The target is a hemagglutinin from Pseudomonadota, shown here as a sequence that may be only one domain of the protein. All structures and outcomes in this note come from computation; none has been measured in an experiment.

Target sequence: MKNSVQKSSQQYQGQSVYKATDDVGEYIKKGDQFYLDGQHKDHLEVFDKRGNFRAVLNLDGSLNEAKTKAAEGRKFK

The binder is a nanobody, numbered sequentially along the chain shown.

Starting design: QVQLQESGGGLVQPGGSLRLSCAASGSISRFAIIGWYRQPPGKQREWVATILVGDDTNYADSVKGRFAISRDNAKNTVYLQMNDLKPEDTAVYYCNAFGRRENSWGQGTQVTVSS

A model of the two together, with the target as the first chain:
């Protein structure tokens, strides 16, 4: 049985970065990186493998539309 | 699709403790995110606690320090230990598991904190 997500040794703003090894729901694609938001940790910030912003998700996997719109164009280094 | 069933709810006095269980019909290790949510009477469902596949956890501010989420992969069960319960913790508690092509919710278990 294969996990779709792996915890990496990388950290960003004090949060562990997770990497998707397969698609996860609608908004996380294979190769994406994500982490808990560093301030309140009540949502996920998702970037593609090249560091381009993809989405902000609520912790049940649904899209957080307001935060996603506010974060468009961000880059994860 | 994995089915989830909550248990452990009940009536408890303020200051008391309960442990909720979320039993899965299959392996829980394949879910990226497992969490507990609650719906107080007359209010919208709200997030309570989360455990990621790497065992990182986080909690809503209102329960931080009083509640603890954990899991036992061998038993395919996630737990919510609730301590120092308050009347405002009264709600139906749901577990949620989110993974590759699965987003599963349980049917809920009632927790009532009342003297």
């Amino acid at each position: 049985m294969k996990n779709s997500v792996q915890k990496s040794s990388q950290q960003y703003q004090g949060q562990s970065v997770y990497k998707a090894t397969d698609d996860v729901g609608e908004y996380i694609k294979k190769g994406d990186q994500f982490y808990l938001d560093g301030q309140h940790k009540d949502h996920l910030e998702v970037f593609d493998k090249r560091g381009n912003f993809r989405a902000v998700l609520n912790l049940d996997g649904s899209l957080n539309e307001a935060k996603t719109k506010a974060a468009e164009g961000r880059k994860f280094k | 699709q994995v089915q989830l069933q909550e248990s452990g709810g009940g009536l408890v006095q303020p200051g008391g403790s309960l442990r909720l269980s979320c039993a899965a019909s299959g392996s829980i290790s394949r879910f990226a995110i497992i969490g507990w949510y609650r719906q107080p009477p007359g209010k919208q469902r709200e997030w309570v606690a989360t455990i990621l596949v790497g065992d990182d956890t986080n909690y809503a501010d209102s329960v931080k320090g009083r509640f603890a989420i954990s899991r036992d992969n061998a038993k395919n069960t996630v737990y919510l230990q609730m301590n120092d319960l308050k009347p405002e913790d009264t709600a139906v508690y749901y577990c949620n598991a989110f993974g590759r092509r699965e987003n599963s919710w349980g049917q809920g278990t009632q927790v009532t904190v009342s003297s």

In its modelled pose, the starting design lies across target strands and the loops beside them. From CDR2, Leu52 rests against the target's Tyr18 and Leu36, Asp56 forms a salt bridge with Lys7 and a hydrogen bond with Tyr18, and Asn58 hydrogen-bonds to the backbones of His40 and Lys41. From CDR3, Phe98 covers Val24, Gly25, Asp60 and Gly61, while Arg100 pairs with Asp22. Ile33 in CDR1 meets Leu44 and Leu59, and framework residues Tyr37, Trp47 and Trp105 border the site near Asp42, Leu59 and Asp60.

The first candidate carries G54Y/N58S, both in CDR2. Owing to G54Y/N58S, the complex is predicted to strengthen, and this candidate becomes the reference. Gly54 has only marginal contact with the target's Lys7 and Tyr18. Tyr54 lies against Val5, Gln6, Lys7 and Tyr18, and its side chain hydrogen-bonds to the backbone of Val5. Ser58 keeps the bond to Lys41 but loses the one to His40. A side chain at 54 probably offers reach that glycine lacks, but the two swaps came together, so neither can be credited alone.

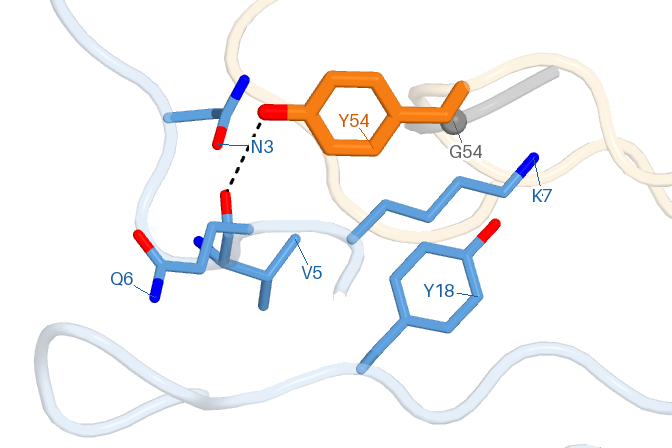
Close-up of G54Y with target residues Asn3, Val5, Gln6, Lys7 and Tyr18; the old side chain is gray, the new one orange and the target's residues blue. Dashes in these pictures mark polar contacts in a single prediction; the text follows the consensus of the predictions, so the two can differ.

The next candidate carries D56I, also in CDR2. Per the model, D56I probably impairs recognition of the target, and the reference stands. Asp56 holds Lys7 through a salt bridge and hydrogen-bonds to Tyr18; Ile56 has neither, keeping only a faint contact with Tyr18. Nearby, Tyr54 also loses its hold on Val5. The likely reason is charge: isoleucine cannot pair with the target's lysine.

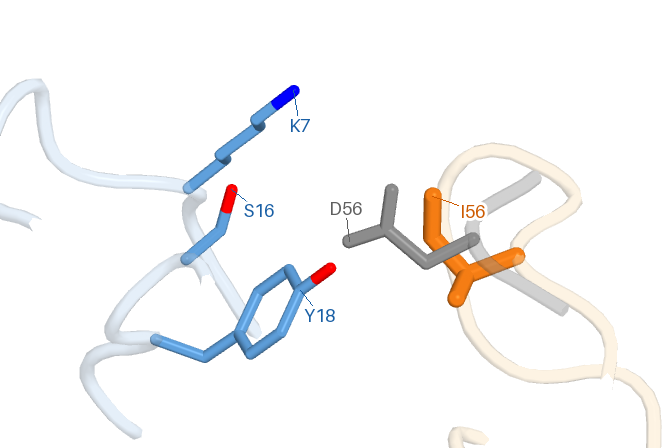
Close-up of D56I with target residues Lys7, Ser16 and Tyr18.

Another candidate joins two CDR2 swaps, L52V/S58Q. The model suggests that L52V/S58Q leaves affinity for the target far lower than before, so the reference is kept. Leu52 spans the target's Tyr18 and Leu36, whereas the shorter Val52 meets Tyr18 alone. Gln58 exchanges the bond to Lys41's backbone for one to Gln15, and touches Leu36 and Lys41. The binder's Lys64 also comes near Lys41, a pairing of like charges that may add to the cost. The share of each swap is unknown.

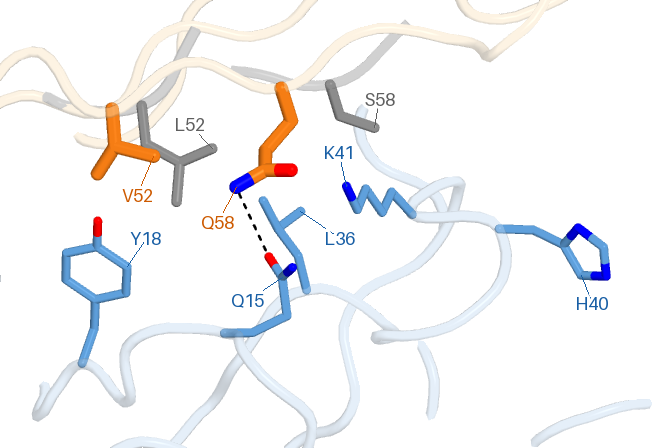
Close-up of L52V and S58Q with target residues Gln15, Tyr18, Leu36, His40 and Lys41.

At position 54 of CDR2, the next swap is Y54Q. Should Y54Q be made, recognition of the target is expected to continue nearly unaltered, and the reference does not change. Tyr54 reaches Val5, Gln6, Lys7 and Tyr18; Gln54 reaches only Lys7. Meanwhile the binder's Val53 settles against Val5 and Tyr18, which may make up for the loss, although Thr57 and Ser58 both loosen from Lys41.

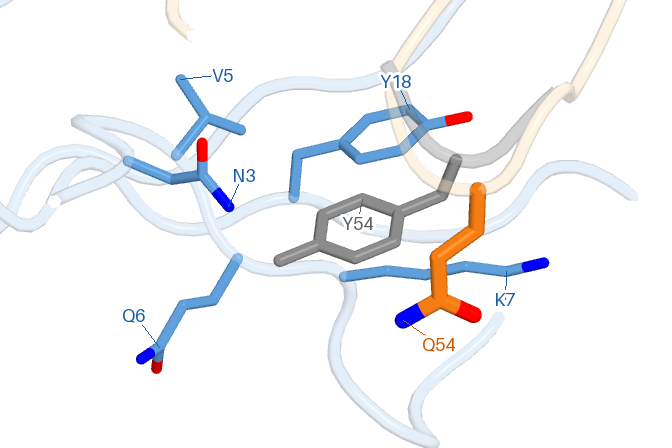
Close-up of Y54Q with target residues Asn3, Val5, Gln6, Lys7 and Tyr18.

T50L/Y54N pairs two swaps in CDR2. Owing to T50L/Y54N, the complex is predicted to weaken greatly, and the reference is retained. Thr50 sits against the target's Leu59, a contact that Leu50 does not hold. Asn54 is left with a slight touch on Lys7 in place of tyrosine's broad contact. Farther away, Arg30 loses Met1, Trp47 loses Asp42 and Leu52 loses Leu36. The damage is thus spread across the interface and cannot be assigned to either swap.

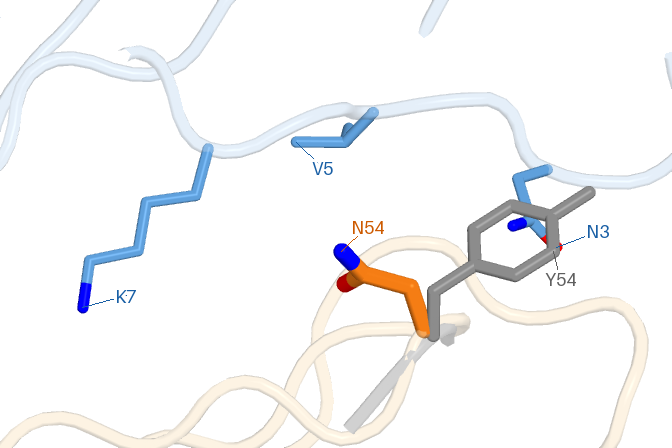
Close-up of Y54N, the old binder laid onto the new pose, with target residues Asn3, Val5 and Lys7.

The next candidate has a single swap in CDR3, F98P. Per the model, F98P probably impairs recognition of the target severely, so the reference remains. Phe98 covers Val24, Gly25, Asp60 and Gly61; Pro98 touches only the last two. The backbone pairing between the binder's Arg100 and the target's Gly25 also disappears. Proline is smaller and not aromatic, which probably explains the lost coverage.

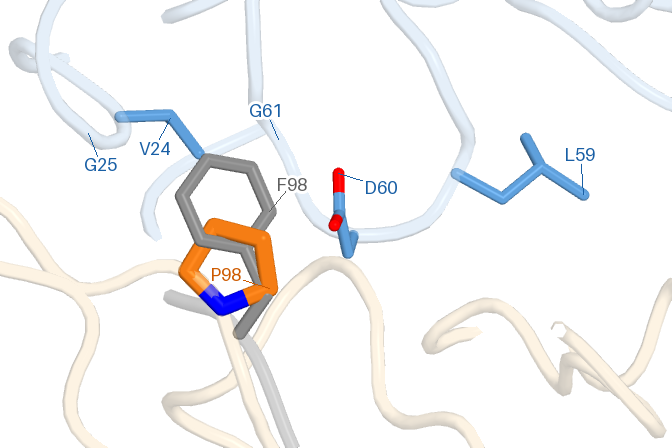
Close-up of F98P with target residues Val24, Gly25, Leu59, Asp60 and Gly61.

T50L returns in the next candidate, this time as T50L/V53T, again within CDR2. The model suggests that T50L/V53T leaves affinity for the target far lower than before, and the reference stays in place. Leu50 now touches both Leu36 and Leu59, more than Thr50 does, while residue 53 makes only light contact with Asn3 and Val5 before and after. Tyr54 releases Val5. The local contacts do not explain so large a drop; the bulk of leucine may disturb the fit around it, but that is an inference.

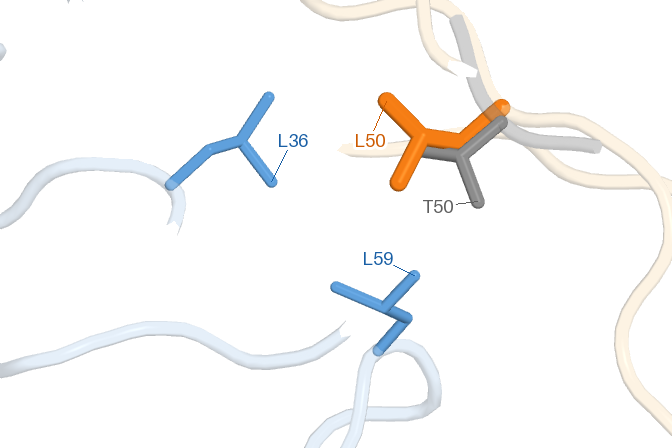
Close-up of T50L with target residues Leu36 and Leu59.

L52F/D56N is another CDR2 pair. Should L52F/D56N be made, recognition of the target is expected to deteriorate, and the reference is unchanged. Phe52 keeps Leu52's contacts with Tyr18 and Leu36 and adds Leu44. Asn56, however, gives up the salt bridge with Lys7 and the bond to Tyr18. The missing negative charge is a plausible cause, though the pair does not isolate it.

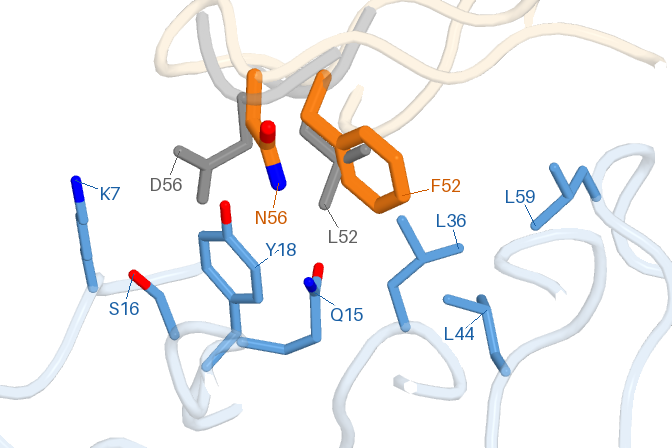
Close-up of L52F and D56N with target residues Lys7, Gln15, Ser16, Tyr18, Leu36, Leu44 and Leu59.

Position 54 changes again in the next candidate, Y54E. With Y54E, the complex is predicted to stay about as strong as before, and the reference is kept. Glu54 touches only Lys7, where Tyr54 also covers Val5, Gln6 and Tyr18. As with glutamine, Val53 moves onto Val5 and Tyr18 while Thr57 and Ser58 loosen from Lys41, and the gains and losses may roughly cancel.

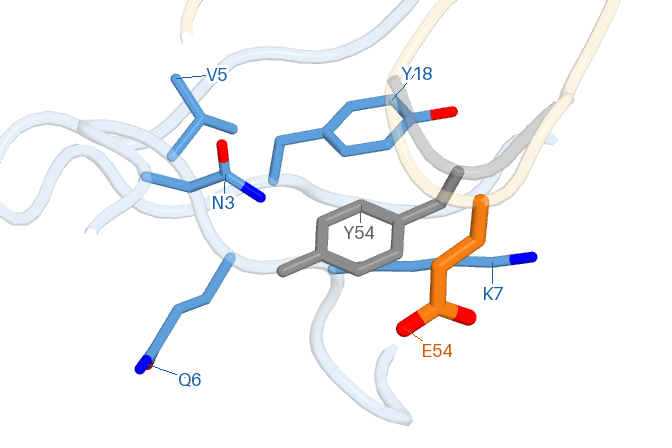
Close-up of Y54E with target residues Asn3, Val5, Gln6, Lys7 and Tyr18.

R30K is a swap in CDR1. Per the model, R30K probably leaves recognition of the target about as it was, and the reference stands. Arg30 rests against Met1; Lys30 has only light contact with Lys2, Asn3 and Ser4. Both side chains are long and positively charged, so a small effect is unsurprising.

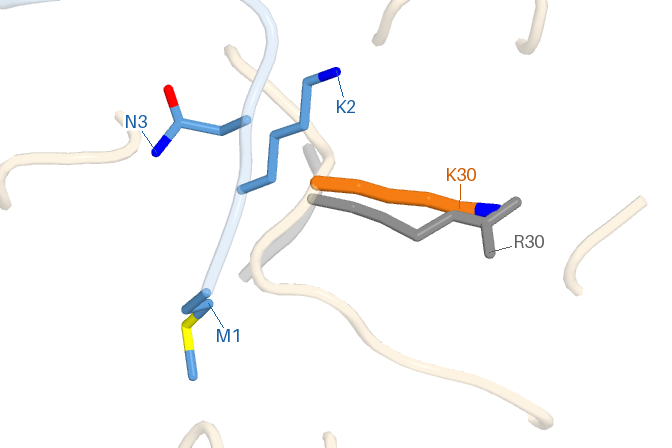
Close-up of R30K with target residues Met1, Lys2 and Asn3.

T50L/R100L combines a CDR2 swap with one in CDR3. The model suggests that T50L/R100L leaves affinity for the target far lower than before, and the reference does not move. Arg100 forms a salt bridge with Asp22 and a backbone pairing with Gly25; Leu100 merely touches Asp22. Leu50 again reaches Leu36 and Leu59. An uncharged leucine cannot answer the charge of Asp22, a likely contributor, but T50L prevents a clean reading.

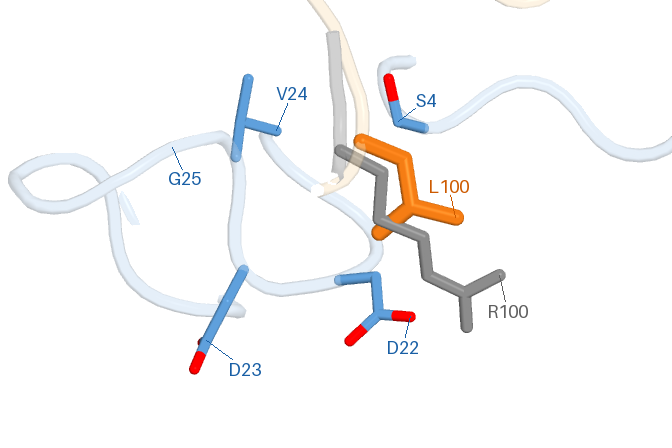
Close-up of R100L with target residues Ser4, Asp22, Asp23, Val24 and Gly25.

V53I alters CDR2 by a single swap. Should V53I be made, recognition of the target is expected to continue much as before, and the reference is retained. Val53 lightly touches Asn3 and Val5, and Ile53 presses on the same two residues more firmly. The side chains are alike in character and differ little in size, which fits the small effect.

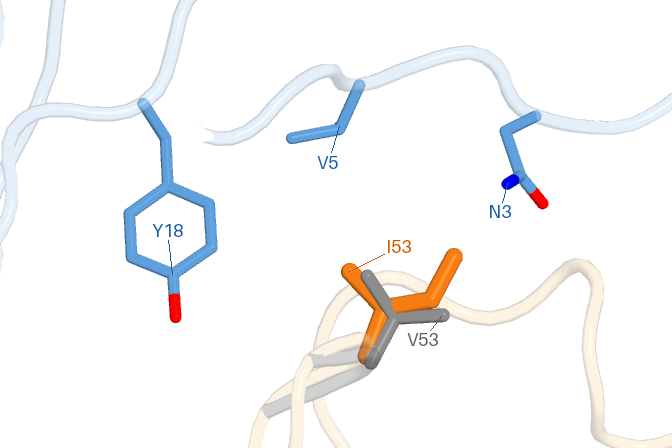
Close-up of V53I with target residues Asn3, Val5 and Tyr18.

R30S/N96D joins CDR1 and CDR3. Owing to R30S/N96D, the complex is predicted to weaken, so the reference remains. Ser30 gives up Met1 for a faint touch on Ser4. Asn96 rests against the target's Asp60, but Asp96 does not stay there, perhaps because the two negative charges repel. Tyr37 also loses its bond to the backbone of Asp60. The effects of the two swaps are not separated.

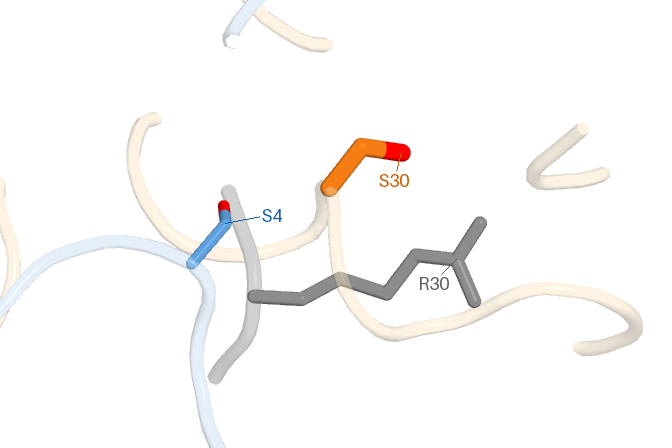
Close-up of R30S, the old binder laid onto the new pose, with target residue Ser4.

L52Y/F98Y places tyrosines in CDR2 and CDR3. Per the model, L52Y/F98Y probably impairs recognition of the target severely, and the reference stays. Tyr52 keeps Tyr18 but trades Leu36 for Leu44. Tyr98 retains all of Phe98's contacts and adds a side-chain bond to the backbone of Val24, yet Arg100's backbone pairing with Gly25 is lost. These contacts do not fully account for the size of the drop, or show which tyrosine matters more.

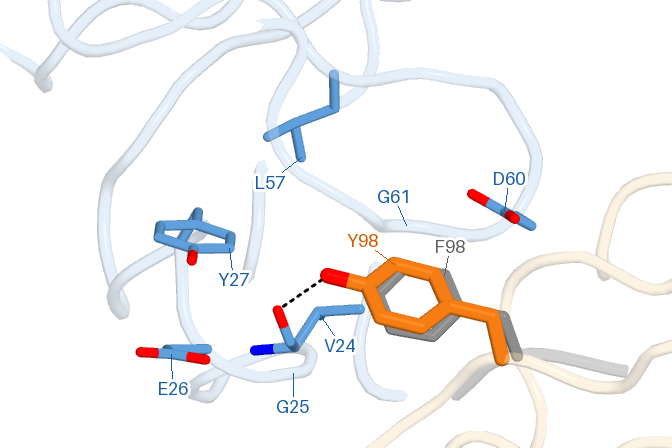
Close-up of F98Y with target residues Val24, Gly25, Glu26, Tyr27, Leu57, Asp60 and Gly61.

S29L/E102M pairs a CDR1 swap with one in CDR3. The model suggests that S29L/E102M leaves affinity for the target higher than before, and this candidate becomes the new reference. Neither site has much direct contact: Ser29 grazes Asn3 and Leu29 does not, while Glu102 touches nothing and Met102 only grazes Gly25. Elsewhere, Phe31 gains Met1 and Asn3, and Phe98 gains Leu59, while Arg30 loses Met1. Any benefit may therefore be indirect, and the contacts do not reveal its source.

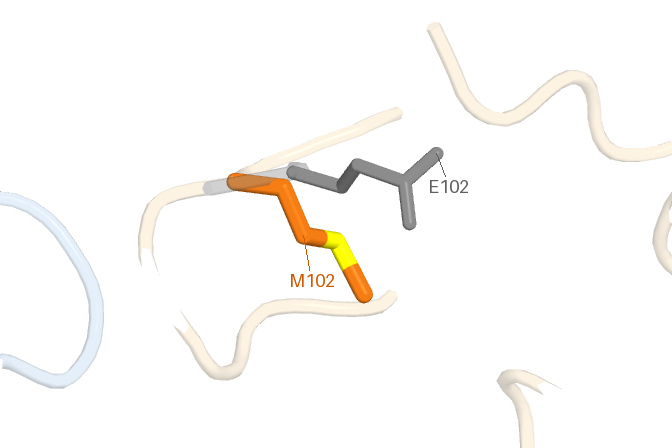
Close-up of E102M, with no target residue close enough to be drawn.

On this updated reference, the next candidate carries V53Y in CDR2. Should V53Y be made, recognition of the target is expected to improve, and the candidate becomes the reference. Val53 touches only Val5. Tyr53 covers Val5, Tyr18 and Phe34, and its backbone hydrogen-bonds to Tyr18. Small losses occur elsewhere, including Phe98's contact with Leu59. A large aromatic side chain probably suits this patch because it can cover more of the nonpolar and aromatic surface.

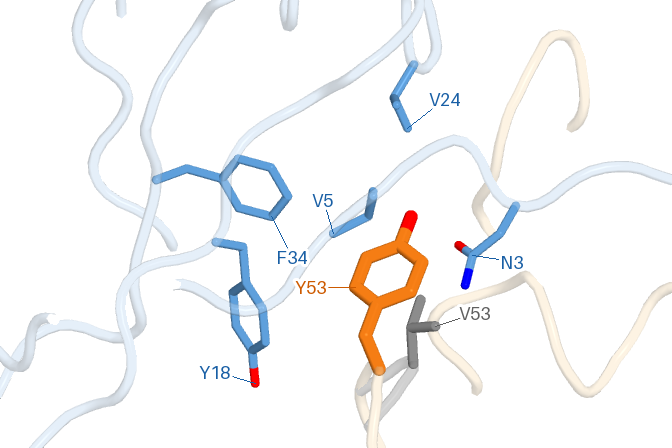
Close-up of V53Y with target residues Asn3, Val5, Tyr18, Val24 and Phe34.

R30S/Y53I spans CDR1 and CDR2. Owing to R30S/Y53I, the complex is predicted to weaken, and the reference is kept. Ile53 only grazes Asn3, Val5 and Tyr18, losing Phe34 and the backbone bond to Tyr18. Ser30 has a slight touch on Met1, but Ile28 and Phe31 let go of that residue. The smaller, non-aromatic side chain at 53 is a likely factor, though not an isolated one.

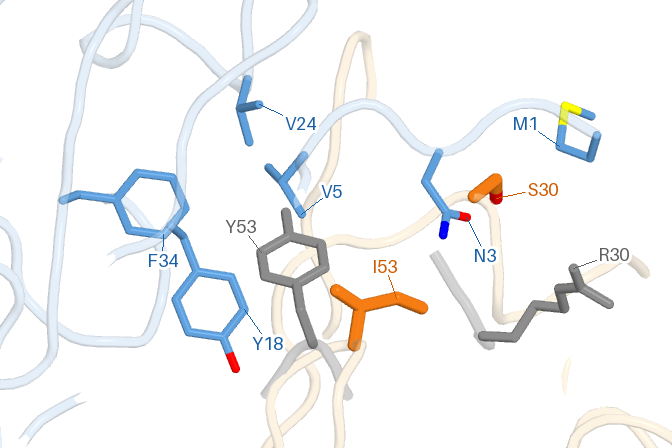
Close-up of R30S and Y53I with target residues Met1, Asn3, Val5, Tyr18, Val24 and Phe34.

I33V/Y53I also spans CDR1 and CDR2. Per the model, I33V/Y53I probably impairs recognition of the target, and the reference stands. Ile53 keeps Val5 but loses Tyr18 and Phe34. Val33 grazes Leu59 alone, where Ile33 also grazes Leu44. Tyr54 and Phe98 gain contacts that evidently do not compensate in the prediction. Reduced coverage at 53 is again a plausible cause, with I33V as a possible contributor.

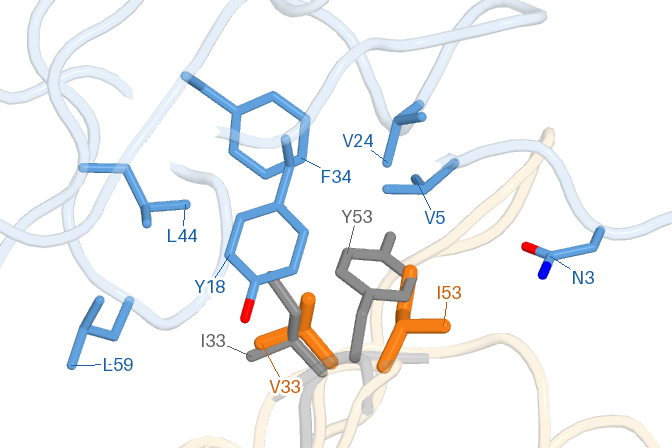
Close-up of I33V and Y53I with target residues Asn3, Val5, Tyr18, Val24, Phe34, Leu44 and Leu59.

The best design overall is therefore the reference that carries S29L, V53Y, G54Y, N58S and E102M. It is predicted to bind far better than the starting design, in a pose modelled with confidence.

Final design: QVQLQESGGGLVQPGGSLRLSCAASGSILRFAIIGWYRQPPGKQREWVATILYYDDTSYADSVKGRFAISRDNAKNTVYLQMNDLKPEDTAVYYCNAFGRRMNSWGQGTQVTVSS

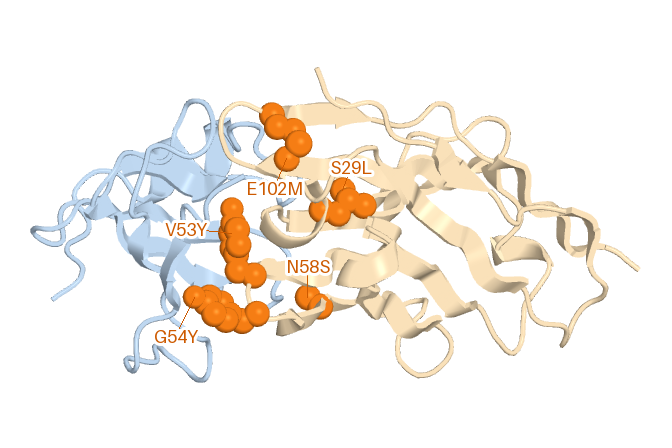
The whole final complex, with the target in pale blue, the binder in pale orange and the side chains that differ from the start as orange spheres.

Taken together, the predictions favor a binder that covers the target's Val5, Tyr18 and Phe34 with a large aromatic side chain at position 53; valine and isoleucine do about equally well there, and both appear to fall short of tyrosine. Position 56 favors a negative charge to meet Lys7, since isoleucine costs affinity in the model and asparagine appears in a weakened pair. Position 98 favors a broad aromatic residue against Val24, Gly25, Asp60 and Gly61; proline is clearly disfavored, while tyrosine is unresolved because it was tried only alongside L52Y.

Other lessons are less certain. Leucine at 52 bridges Tyr18 and Leu36, and every pair that replaces it fares worse. Arginine at 100 suits Asp22, but its loss was seen only together with T50L. Leucine at 50 appears in three greatly weakened pairs, so keeping threonine is prudent. Position 54 is tolerant: tyrosine, glutamine and glutamate are predicted to perform alike. Position 30 accepts lysine for arginine, whereas serine occurs only in weakened pairs. At 58, serine belongs to an improved pair and glutamine to a greatly weakened one. At 96, a negative charge facing Asp60 is best avoided. The gain from S29L/E102M is worth keeping as a pair, since its cause is not visible in the contacts.